The target is a DUF3223 domain-containing protein from Roseobacter sp., and the sequence here may be one domain of it. The binder is an antibody Fv, with a heavy chain variable domain (HC) and a light chain variable domain (LC). Residues are numbered sequentially along each chain as shown.

Target sequence: MARKIPVTVGGIEYESKKDAIEHFKKMLNRYDIGDRVSAGDQAELHELVKRHPEAEARIGTGVESFSVRDGDFGTQCFSITRLDGTTQNFSFRACI

Starting binder, HC then LC: VH: DVQLQESGPSLVKPSQTLSLTCSVTGDSISRRSWSWIRKFPGNRLEYMGFVRYRDYTFYNPSLKSRISITRDTSKNQYYLDLNSVTTEDTATYYCANRNLDYWGQGTLVTVSA VL: DIVLTQSPATLSVTPGNSVSLSCRASQSVHDQLHWYQQKSHESPRLLIKYANTLESGIPSRFSGSGSGTDFTLSINSVETEDFGMYFCQQNDDLPYTFGGGTKLEIK

Folding the sequences together gives this model.
């Protein structure tokens, strides 16, 4: 029997991995390519990115901001702008 | 900065197709999303839809299958086609980017016999 | 569709006084709520984005507050150029929607 496995990101609990994925997919799709995300969404993404298996490498010199950029095959992807001005895409799915 | 300008007919007969062009200057349309919005008499605003990179579209369900939004990146233009219009489609039509921070001047289209 | 309800429909004010305009969403729109001014024969002009961020070039007498479902646009010391229509708009979910507007007029 499959059962739901809760996912907690920061202080927010999702009843399942599917629920967390749908939340961040909806968040990603609020924006157009090149947009900086809102202050509220950035706070959530700060907590999300820490869960990435390669979080240290993705964050690098530190997070200045989050934005939406080109993803693979014409999709959209969250991106970190680091303190040194470099950018780094990351998969929200990999963080869940 | 980005500027948008609507062009097209100001009068369309019922049952015809309303066709408008938005000309964009100051940026390329190829990688972002571009919208159509209309304002009815009585100050009601309706978001109609957008076209984006790789010609993906969103259309407001209120317009059902009457709406088409297309683009020509070589001309830096995008287009609205609204089929089978009635007098209820009389409105001022605006083009805008998806985030609605750059708007055209608007063009009044009257649907009348 | 997310319904945005603006109140009051009309607000009469003497220049120099301060006003607040309300926008209430039928469900949470998080911080994805924006405010526009539209004067007669003009296109809408963005004033406030993401509930509380003043757009570049907009006078500091404009401010926004709120989150979730209840939002407020404030104008401190209204000037004669401020009269016109004000709309809230959400982009939390498609289709994007607008409020019915508040007309700000001279008392």

The site has two sides. HC faces the target's loop from Tyr31 to Asp35, plus Asp70, Gly74 and Gln76, a region rich in acidic residues. LC faces the helix carrying Lys26 and Arg30, then Ser38 to Asp41, with Glu44 nearby. Everything below is computed, not measured: the structures are models, and each change in binding is a structure prediction model's judgement of the interface. Each trial is compared with the reference, the best-ranked design up to that point.

Trial 1 puts tyrosine in place of HC Arg32 in CDR-H1. The arginine forms a salt bridge with target Asp35, hydrogen-bonds to the backbone of target Ile33 and lies against target Asp32. Applied to this binder, the substitution is predicted to be detrimental to binding the target, and the reference stays as it was. The tyrosine makes only slight contact with Asp32 and Ile33. The likely reason is the loss of a positive charge beside acidic residues.

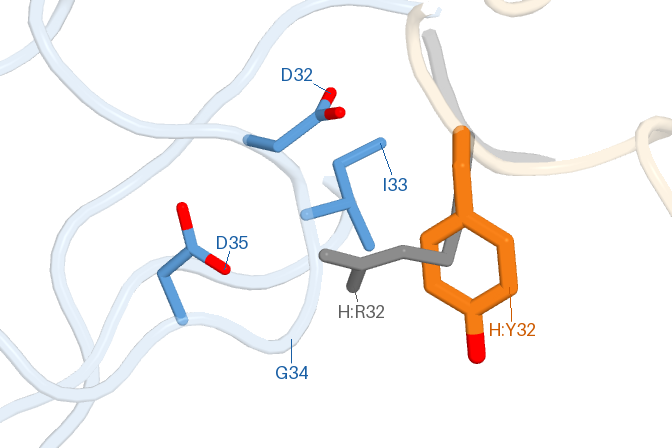
Tyrosine (orange) in place of HC Arg32 (gray), with target residues Asp32, Ile33, Gly34 and Asp35 in blue. In every panel, a dashed line is a polar contact in that particular model; some don't hold up in repeat predictions, and the text doesn't count them.

Trial 2 puts proline in place of LC Asp31 in CDR-L1. The aspartate hydrogen-bonds to target Ser38 and to the backbone of target Gly40, although it also sits near the like-charged target Asp41. The prediction for this substitution is a probable loss in affinity, and the reference is unchanged. The proline holds no lasting contact with the target, and neighboring LC Gln32 loses its hydrogen bonds to target Tyr31 and Ser38. HC Tyr53 also moves from Gly74 to Ile33. Proline's nonpolar side chain probably cannot replace the aspartate's hydrogen bonds.

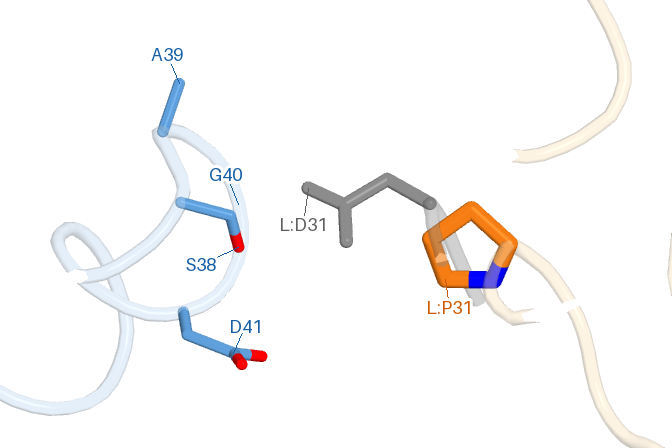
Proline in place of LC Asp31, near target residues Ser38, Ala39, Gly40 and Asp41.

Trial 3 combines two LC substitutions: alanine in place of Gln32 in CDR-L1 and tyrosine in place of Asn91 in CDR-L3. Gln32 rests on target Arg30 and hydrogen-bonds to Tyr31 and Ser38, while Asn91 only grazes Arg30. With both in place, the binder ends up binding far worse in the prediction, so the reference stands. The model finds no placement it trusts, so there are no new contacts to read. Losing the glutamine's polar group may contribute, but the two changes cannot be separated.

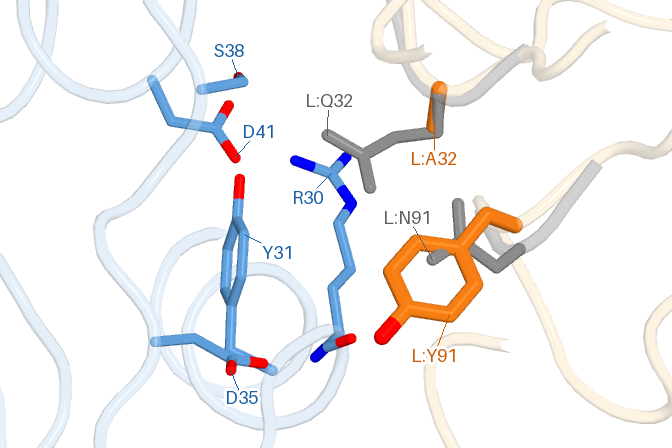
Alanine in place of LC Gln32 and tyrosine in place of LC Asn91, laid onto the earlier design's pose, with target residues Arg30, Tyr31, Asp35, Ser38 and Asp41.

Trial 4 makes two substitutions in CDR-H2: phenylalanine in place of HC Tyr53 and lysine in place of HC Arg54. Both old side chains lie against target Gly74. Applied to this binder, the pair is predicted to be neutral for binding the target, and the reference is kept. The phenylalanine still covers Gly74, the lysine touches it lightly, and LC Asp93 picks up a salt bridge with target Lys26. The tyrosine's hydroxyl probably matters little here, since the ring keeps its contact without it.

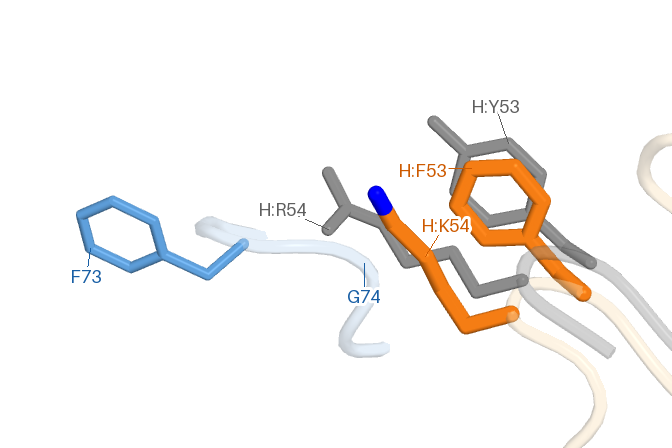
Phenylalanine in place of HC Tyr53 and lysine in place of HC Arg54, beside target residues Phe73 and Gly74.

Trial 5 puts alanine in place of HC Ser33 in CDR-H1 and threonine in place of LC Asp31. The serine hydrogen-bonds to target Asp32 through both its backbone and its side chain; the aspartate has the Ser38 and Gly40 bonds described in trial 2. The prediction for the pair is a probable loss in affinity, and a large one. The reference does not change. The model gives no reliable pose, so the new contacts are unknown. Alanine cannot make the serine's side-chain hydrogen bond, which may be part of the cause, but the trial does not divide the blame.

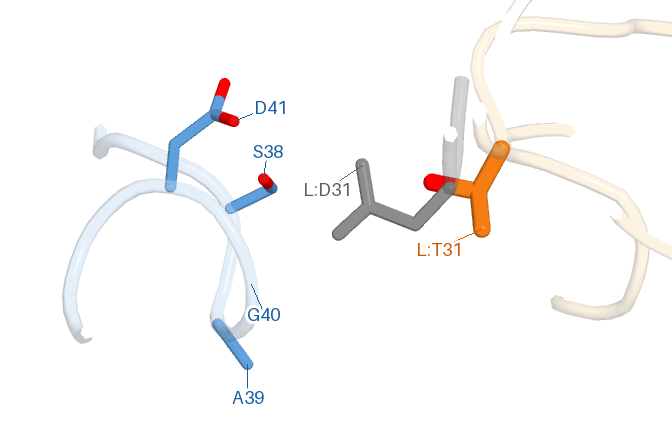
Threonine in place of LC Asp31, near target residues Ser38, Ala39, Gly40 and Asp41.

Trial 6 puts phenylalanine in place of HC Arg98 in CDR-H3. The arginine hydrogen-bonds to the backbone of target Asn29 and lies against target Asp32. With this substitution the binder ends up binding better, according to the prediction, and the Phe98 design becomes the reference. The phenylalanine covers target Arg30, Tyr31 and Asp32. HC Arg52 also gains a hydrogen bond to the backbone of Tyr31, and LC Gln32 gains one to Arg30. A broad aromatic side chain probably suits this surface around Tyr31.

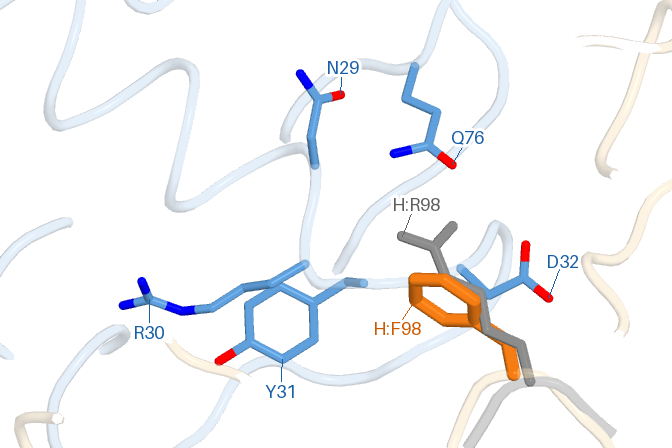
Phenylalanine in place of HC Arg98, with target residues Asn29, Arg30, Tyr31, Asp32 and Gln76.

Trial 7 puts arginine in place of HC Ser33, the residue with two kinds of hydrogen bond to target Asp32. Applied to this binder, the substitution is predicted to be strongly detrimental to binding the target, and the reference remains the Phe98 design. On paper the arginine looks well connected: it keeps the backbone hydrogen bond, adds a salt bridge with Asp32 and hydrogen-bonds to target Gln76. The hydrogen bonds gained in trial 6 by HC Arg52 and LC Gln32 disappear, however. The much larger side chain may disturb its neighbors.

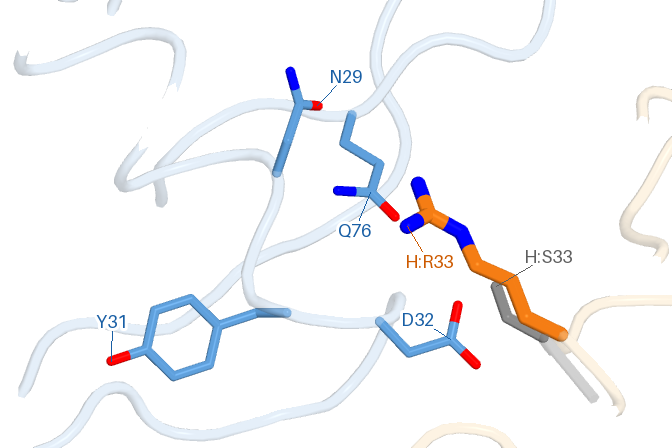
Arginine in place of HC Ser33, with target residues Asn29, Tyr31, Asp32 and Gln76.

Trial 8 puts asparagine in place of HC Phe98 and lysine in place of LC Tyr96 in CDR-L3. The phenylalanine covers target Arg30, Tyr31 and Asp32; the LC tyrosine makes slight contact with Asn29 and Arg30. The prediction for the pair is a probable loss in affinity, and the reference is kept. The asparagine reaches only Asp32, and the lysine has no stable contact. LC Gln32 loses its hydrogen bond to Tyr31, and LC Tyr50 draws away from that residue. The smaller, polar asparagine probably covers the surface less well, though the lysine may share in the loss.

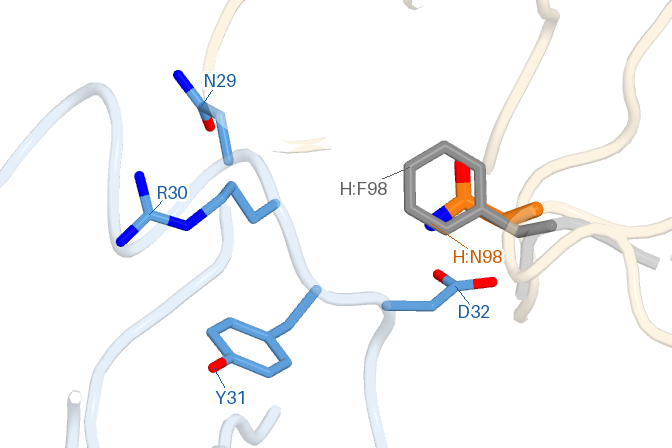
Asparagine in place of HC Phe98, with target residues Asn29, Arg30, Tyr31 and Asp32.

Trial 9 puts lysine in place of HC Arg54 and alanine in place of LC Tyr96. The arginine lies against target Gly74, and the tyrosine lightly touches Asn29 and Arg30. With both substitutions the binder ends up binding about as well as before, by prediction, and the reference stays put. The lysine has a weak contact with Gly74 and the alanine has none that lasts. Both old side chains probably sit at the margin of the interface, where there is little to lose.

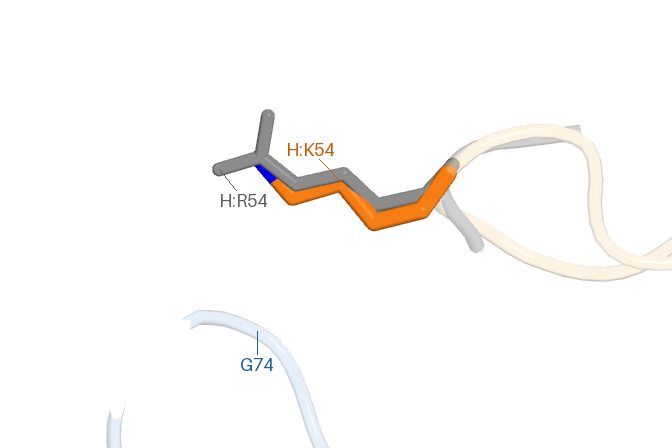
Lysine in place of HC Arg54, beside target residue Gly74.

Trial 10 puts valine in place of HC Phe98, which covers target Arg30, Tyr31 and Asp32. Applied to this binder, the substitution is predicted to be severely detrimental to binding the target, and the reference keeps its phenylalanine. No dependable pose comes out of the model, so the valine's contacts cannot be described. Valine is hydrophobic too, but it is smaller and has no ring, which probably leaves too little to cover the same surface.

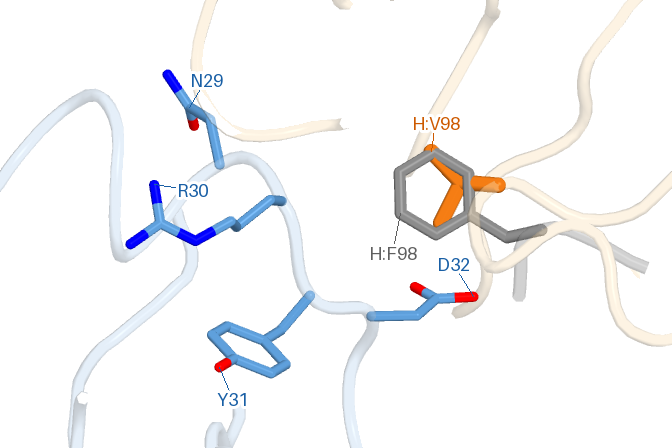
Valine in place of HC Phe98, with target residues Asn29, Arg30, Tyr31 and Asp32.

Trial 11 puts arginine in place of HC Tyr53 and glutamate in place of LC Thr53 in CDR-L2. The tyrosine lies against target Gly74, while the threonine has no stable contact with the target. The prediction for the pair is a probable gain in affinity, and both substitutions carry forward into a new reference. The arginine forms a salt bridge with target Asp70 and covers Ile33 and Gly74; the glutamate only brushes Ala39. The opposite charges of Arg53 and Asp70 are the likelier source of the gain, but the glutamate's share is untested.

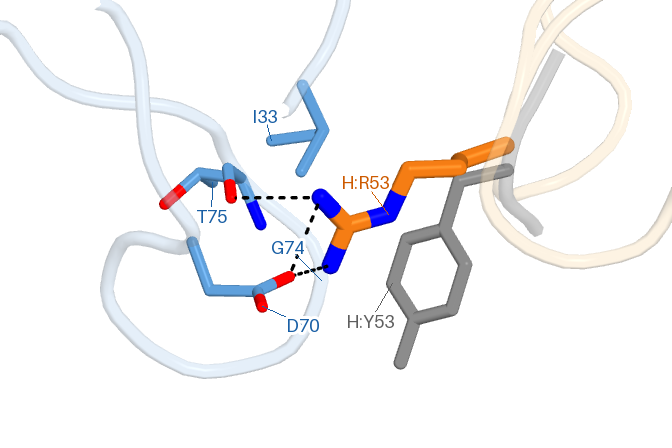
Arginine in place of HC Tyr53, with target residues Ile33, Asp70, Gly74 and Thr75.

Trial 12 puts asparagine in place of HC Arg32 and histidine in place of LC Asp31. In this reference the arginine hydrogen-bonds to the backbone of target Ile33, and the aspartate still holds Ser38 and the Gly40 backbone. With both changes the binder ends up binding far worse in the prediction, so the reference stands. The asparagine keeps the Ile33 bond and adds one to Asp32, but the histidine finds no lasting contact. HC Arg52 loses hydrogen bonds to Gln76 and the Asn29 backbone, and LC Gln32 loses its bond to Arg30. Losing the arginine's charge near acidic residues may contribute, but the two effects are not separated.

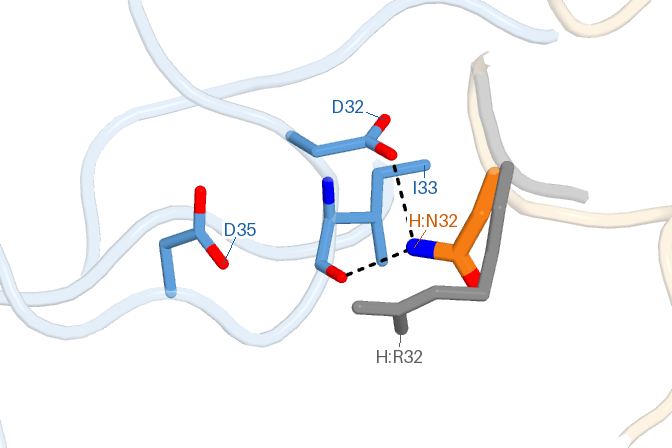
Asparagine in place of HC Arg32, with target residues Asp32, Ile33 and Asp35.

Trial 13 puts histidine in place of HC Arg52 in CDR-H2. The arginine forms a salt bridge with target Asp32 and hydrogen-bonds to Gln76 and to the backbones of Asn29 and Tyr31. Applied to this binder, the substitution is predicted to be detrimental to binding the target, and the reference is unchanged. The histidine only skims Gln76. The salt bridge between HC Arg31 and Asp70 is lost as well, and HC Arg53 and Phe98 give up some contact. Histidine is shorter and usually uncharged, so it probably cannot do the arginine's several jobs.

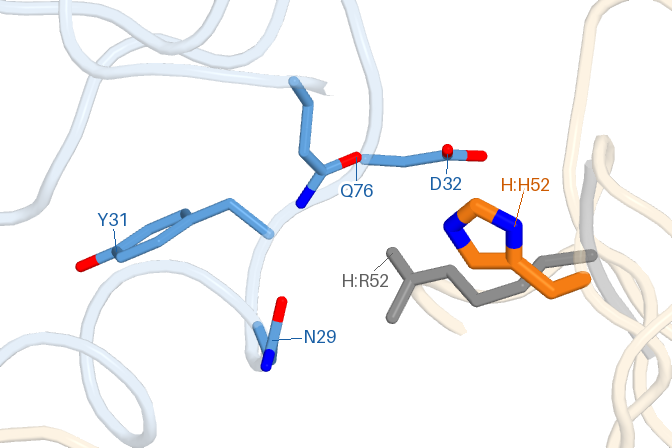
Histidine in place of HC Arg52, with target residues Asn29, Tyr31, Asp32 and Gln76.

Trial 14 puts aspartate in place of HC Ser33, which hydrogen-bonds to target Asp32 through backbone and side chain. The prediction for this substitution is a probable loss in affinity, again a large one, and the reference keeps its serine. The backbone hydrogen bond survives, but the new side chain lies against Asp32 with the same negative charge. HC Arg52 loses its salt bridge with Asp32 and its hydrogen bond to Gln76, and HC Arg32 loses its bond to the Ile33 backbone. Repulsion between the two acids is the probable reason.

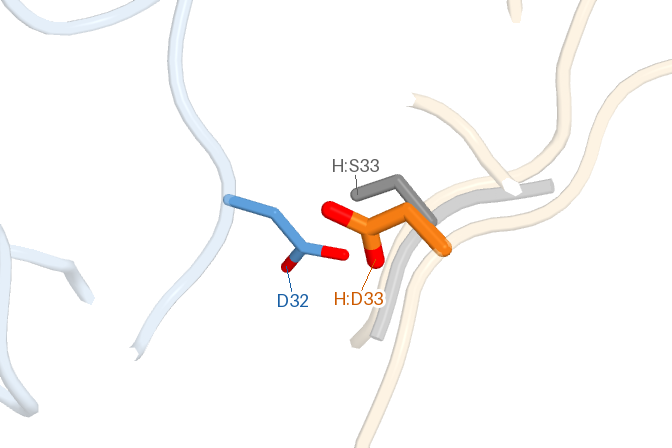
Aspartate in place of HC Ser33, facing target residue Asp32.

Trial 15 puts glycine in place of HC Arg53 and leucine in place of LC Tyr96. The arginine has its salt bridge with target Asp70 and its contacts with Ile33 and Gly74; the tyrosine lightly touches Asn29 and Arg30. With both substitutions the binder ends up binding worse, by prediction, and the reference is retained. Neither new residue holds a stable contact. LC Asp92 gains a salt bridge with Lys26, while HC Arg52 and LC Gln32 each lose a hydrogen bond. Glycine has no side chain to reach Asp70, which probably accounts for some of the loss.

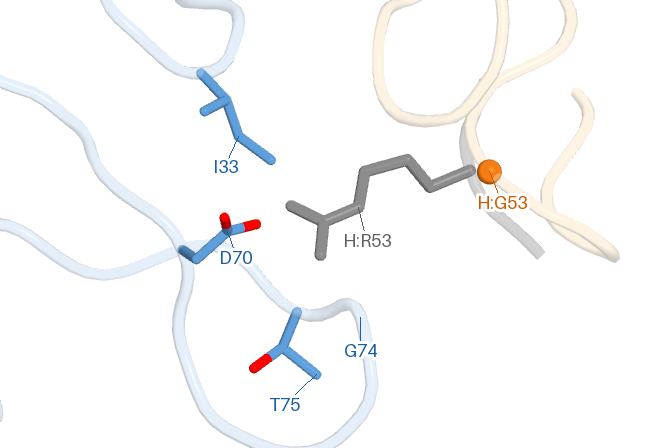
Glycine in place of HC Arg53, with target residues Ile33, Asp70, Gly74 and Thr75.

Trial 16 puts tyrosine in place of HC Asn99 in CDR-H3, where the asparagine hydrogen-bonds to target Asp35. Applied to this binder, the substitution is predicted to be highly detrimental to binding the target, and the reference stays the same. The tyrosine keeps the Asp35 bond, adds one to the Asp32 backbone and covers Tyr31, Asp32 and Asp35. The whole pose shifts, though: HC Arg32 gains salt bridges with Asp32 and Asp35, while HC Arg31 loses Asp70 and HC Arg52 loses two backbone bonds. The local contacts do not explain the drop; the larger side chain may be forcing the shift.

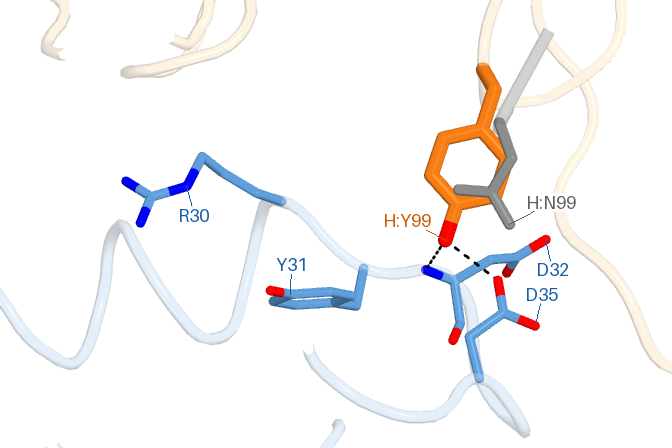
Tyrosine in place of HC Asn99, with target residues Arg30, Tyr31, Asp32 and Asp35.

Trial 17 puts methionine in place of LC Tyr50 in CDR-L2, where the tyrosine lies against target Tyr31 and Ser38. The prediction for this substitution is a probable loss in affinity, large in size, and the reference does not move. The methionine still meets Ser38 but no longer Tyr31. An aromatic ring probably suits target Tyr31 better than a flexible, nonaromatic chain does.

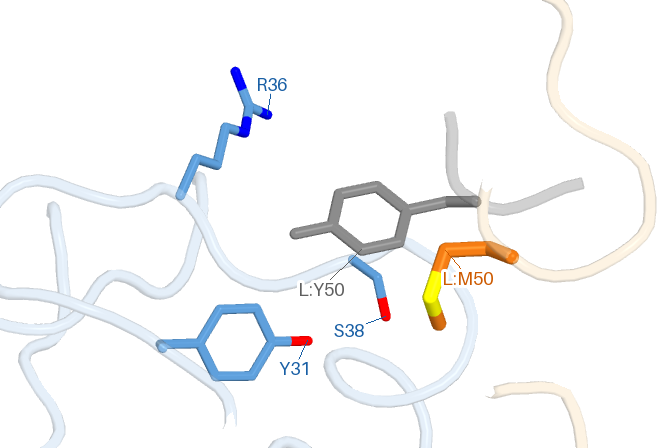
Methionine in place of LC Tyr50, with target residues Tyr31, Arg36 and Ser38.

Trial 18 puts lysine in place of LC His30 in CDR-L1. The histidine has no stable contact in this reference. With lysine there, the binder ends up binding better in the prediction, and the substitution is carried forward. The lysine forms salt bridges with target Asp41 and Glu44, despite lying near the like-charged Arg30, and LC Asp92 gains a salt bridge with Lys26. Pairing a positive charge with two acids is the likely benefit.

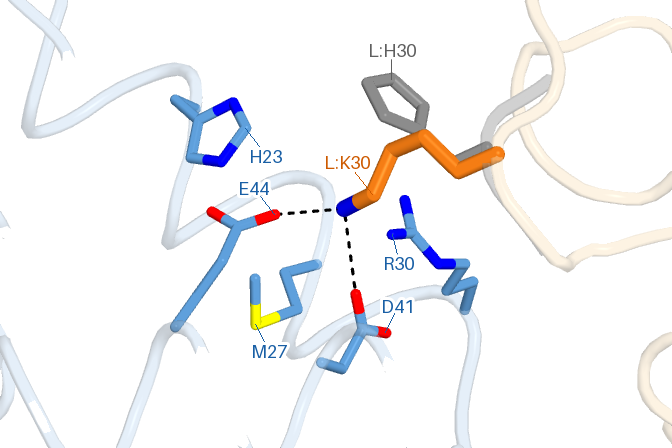
Lysine in place of LC His30, with target residues His23, Met27, Arg30, Asp41 and Glu44.

The design from trial 18 is the best of the series, and it is predicted to bind far better than the starting binder. It carries HC Phe98, HC Arg53, LC Glu53 and LC Lys30.

Final binder, HC then LC: VH: DVQLQESGPSLVKPSQTLSLTCSVTGDSISRRSWSWIRKFPGNRLEYMGFVRRRDYTFYNPSLKSRISITRDTSKNQYYLDLNSVTTEDTATYYCANFNLDYWGQGTLVTVSA VL: DIVLTQSPATLSVTPGNSVSLSCRASQSVKDQLHWYQQKSHESPRLLIKYANELESGIPSRFSGSGSGTDFTLSINSVETEDFGMYFCQQNDDLPYTFGGGTKLEIK

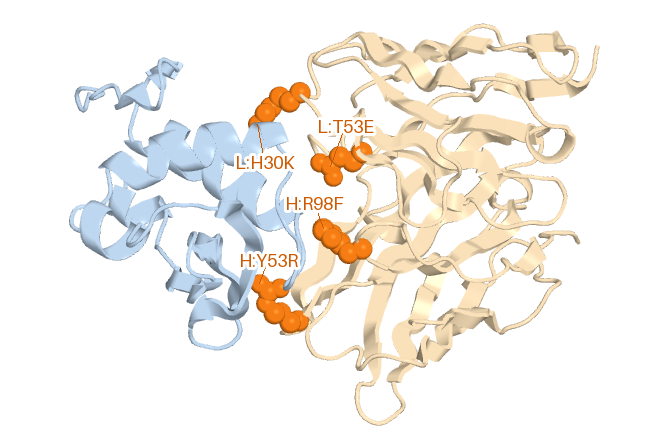
The whole final complex, with the target in pale blue, the binder in pale orange, and the side chains that differ from the start as orange spheres.

Taken together, the predictions favor a binder that matches this target's charges side by side. On the HC side, arginines suit the acidic stretch. Arg52 is supported by a single-substitution trial, and so is Arg32, where tyrosine alone is worse. Arg53 does better than tyrosine or glycine, though a second change came along each time. HC98 calls for a large aromatic side chain: phenylalanine outranks arginine and valine directly, and asparagine also fares worse, in a pair. HC Ser33 is best left small and polar, since arginine and aspartate both cost a great deal, and alanine fails in a pair. HC Asn99 should not become tyrosine.

On the LC side, position 30 favors lysine, which can reach Asp41 and Glu44. Asp31 is worth keeping for Ser38 and Gly40; proline alone is worse there, and threonine and histidine fail in pairs. Tyr50 should stay aromatic as far as the one trial shows, and Gln32 looks useful, though it was only changed together with Asn91. HC Arg54 tolerates lysine, and LC Tyr96 appears to tolerate alanine, so both are poor places to look for large gains. The main things to avoid are an acid facing Asp32, bulk at HC Ser33 or Asn99, and a small side chain at HC98. A new contact is not enough by itself, because several substitutions that add contacts are still predicted to bind far worse.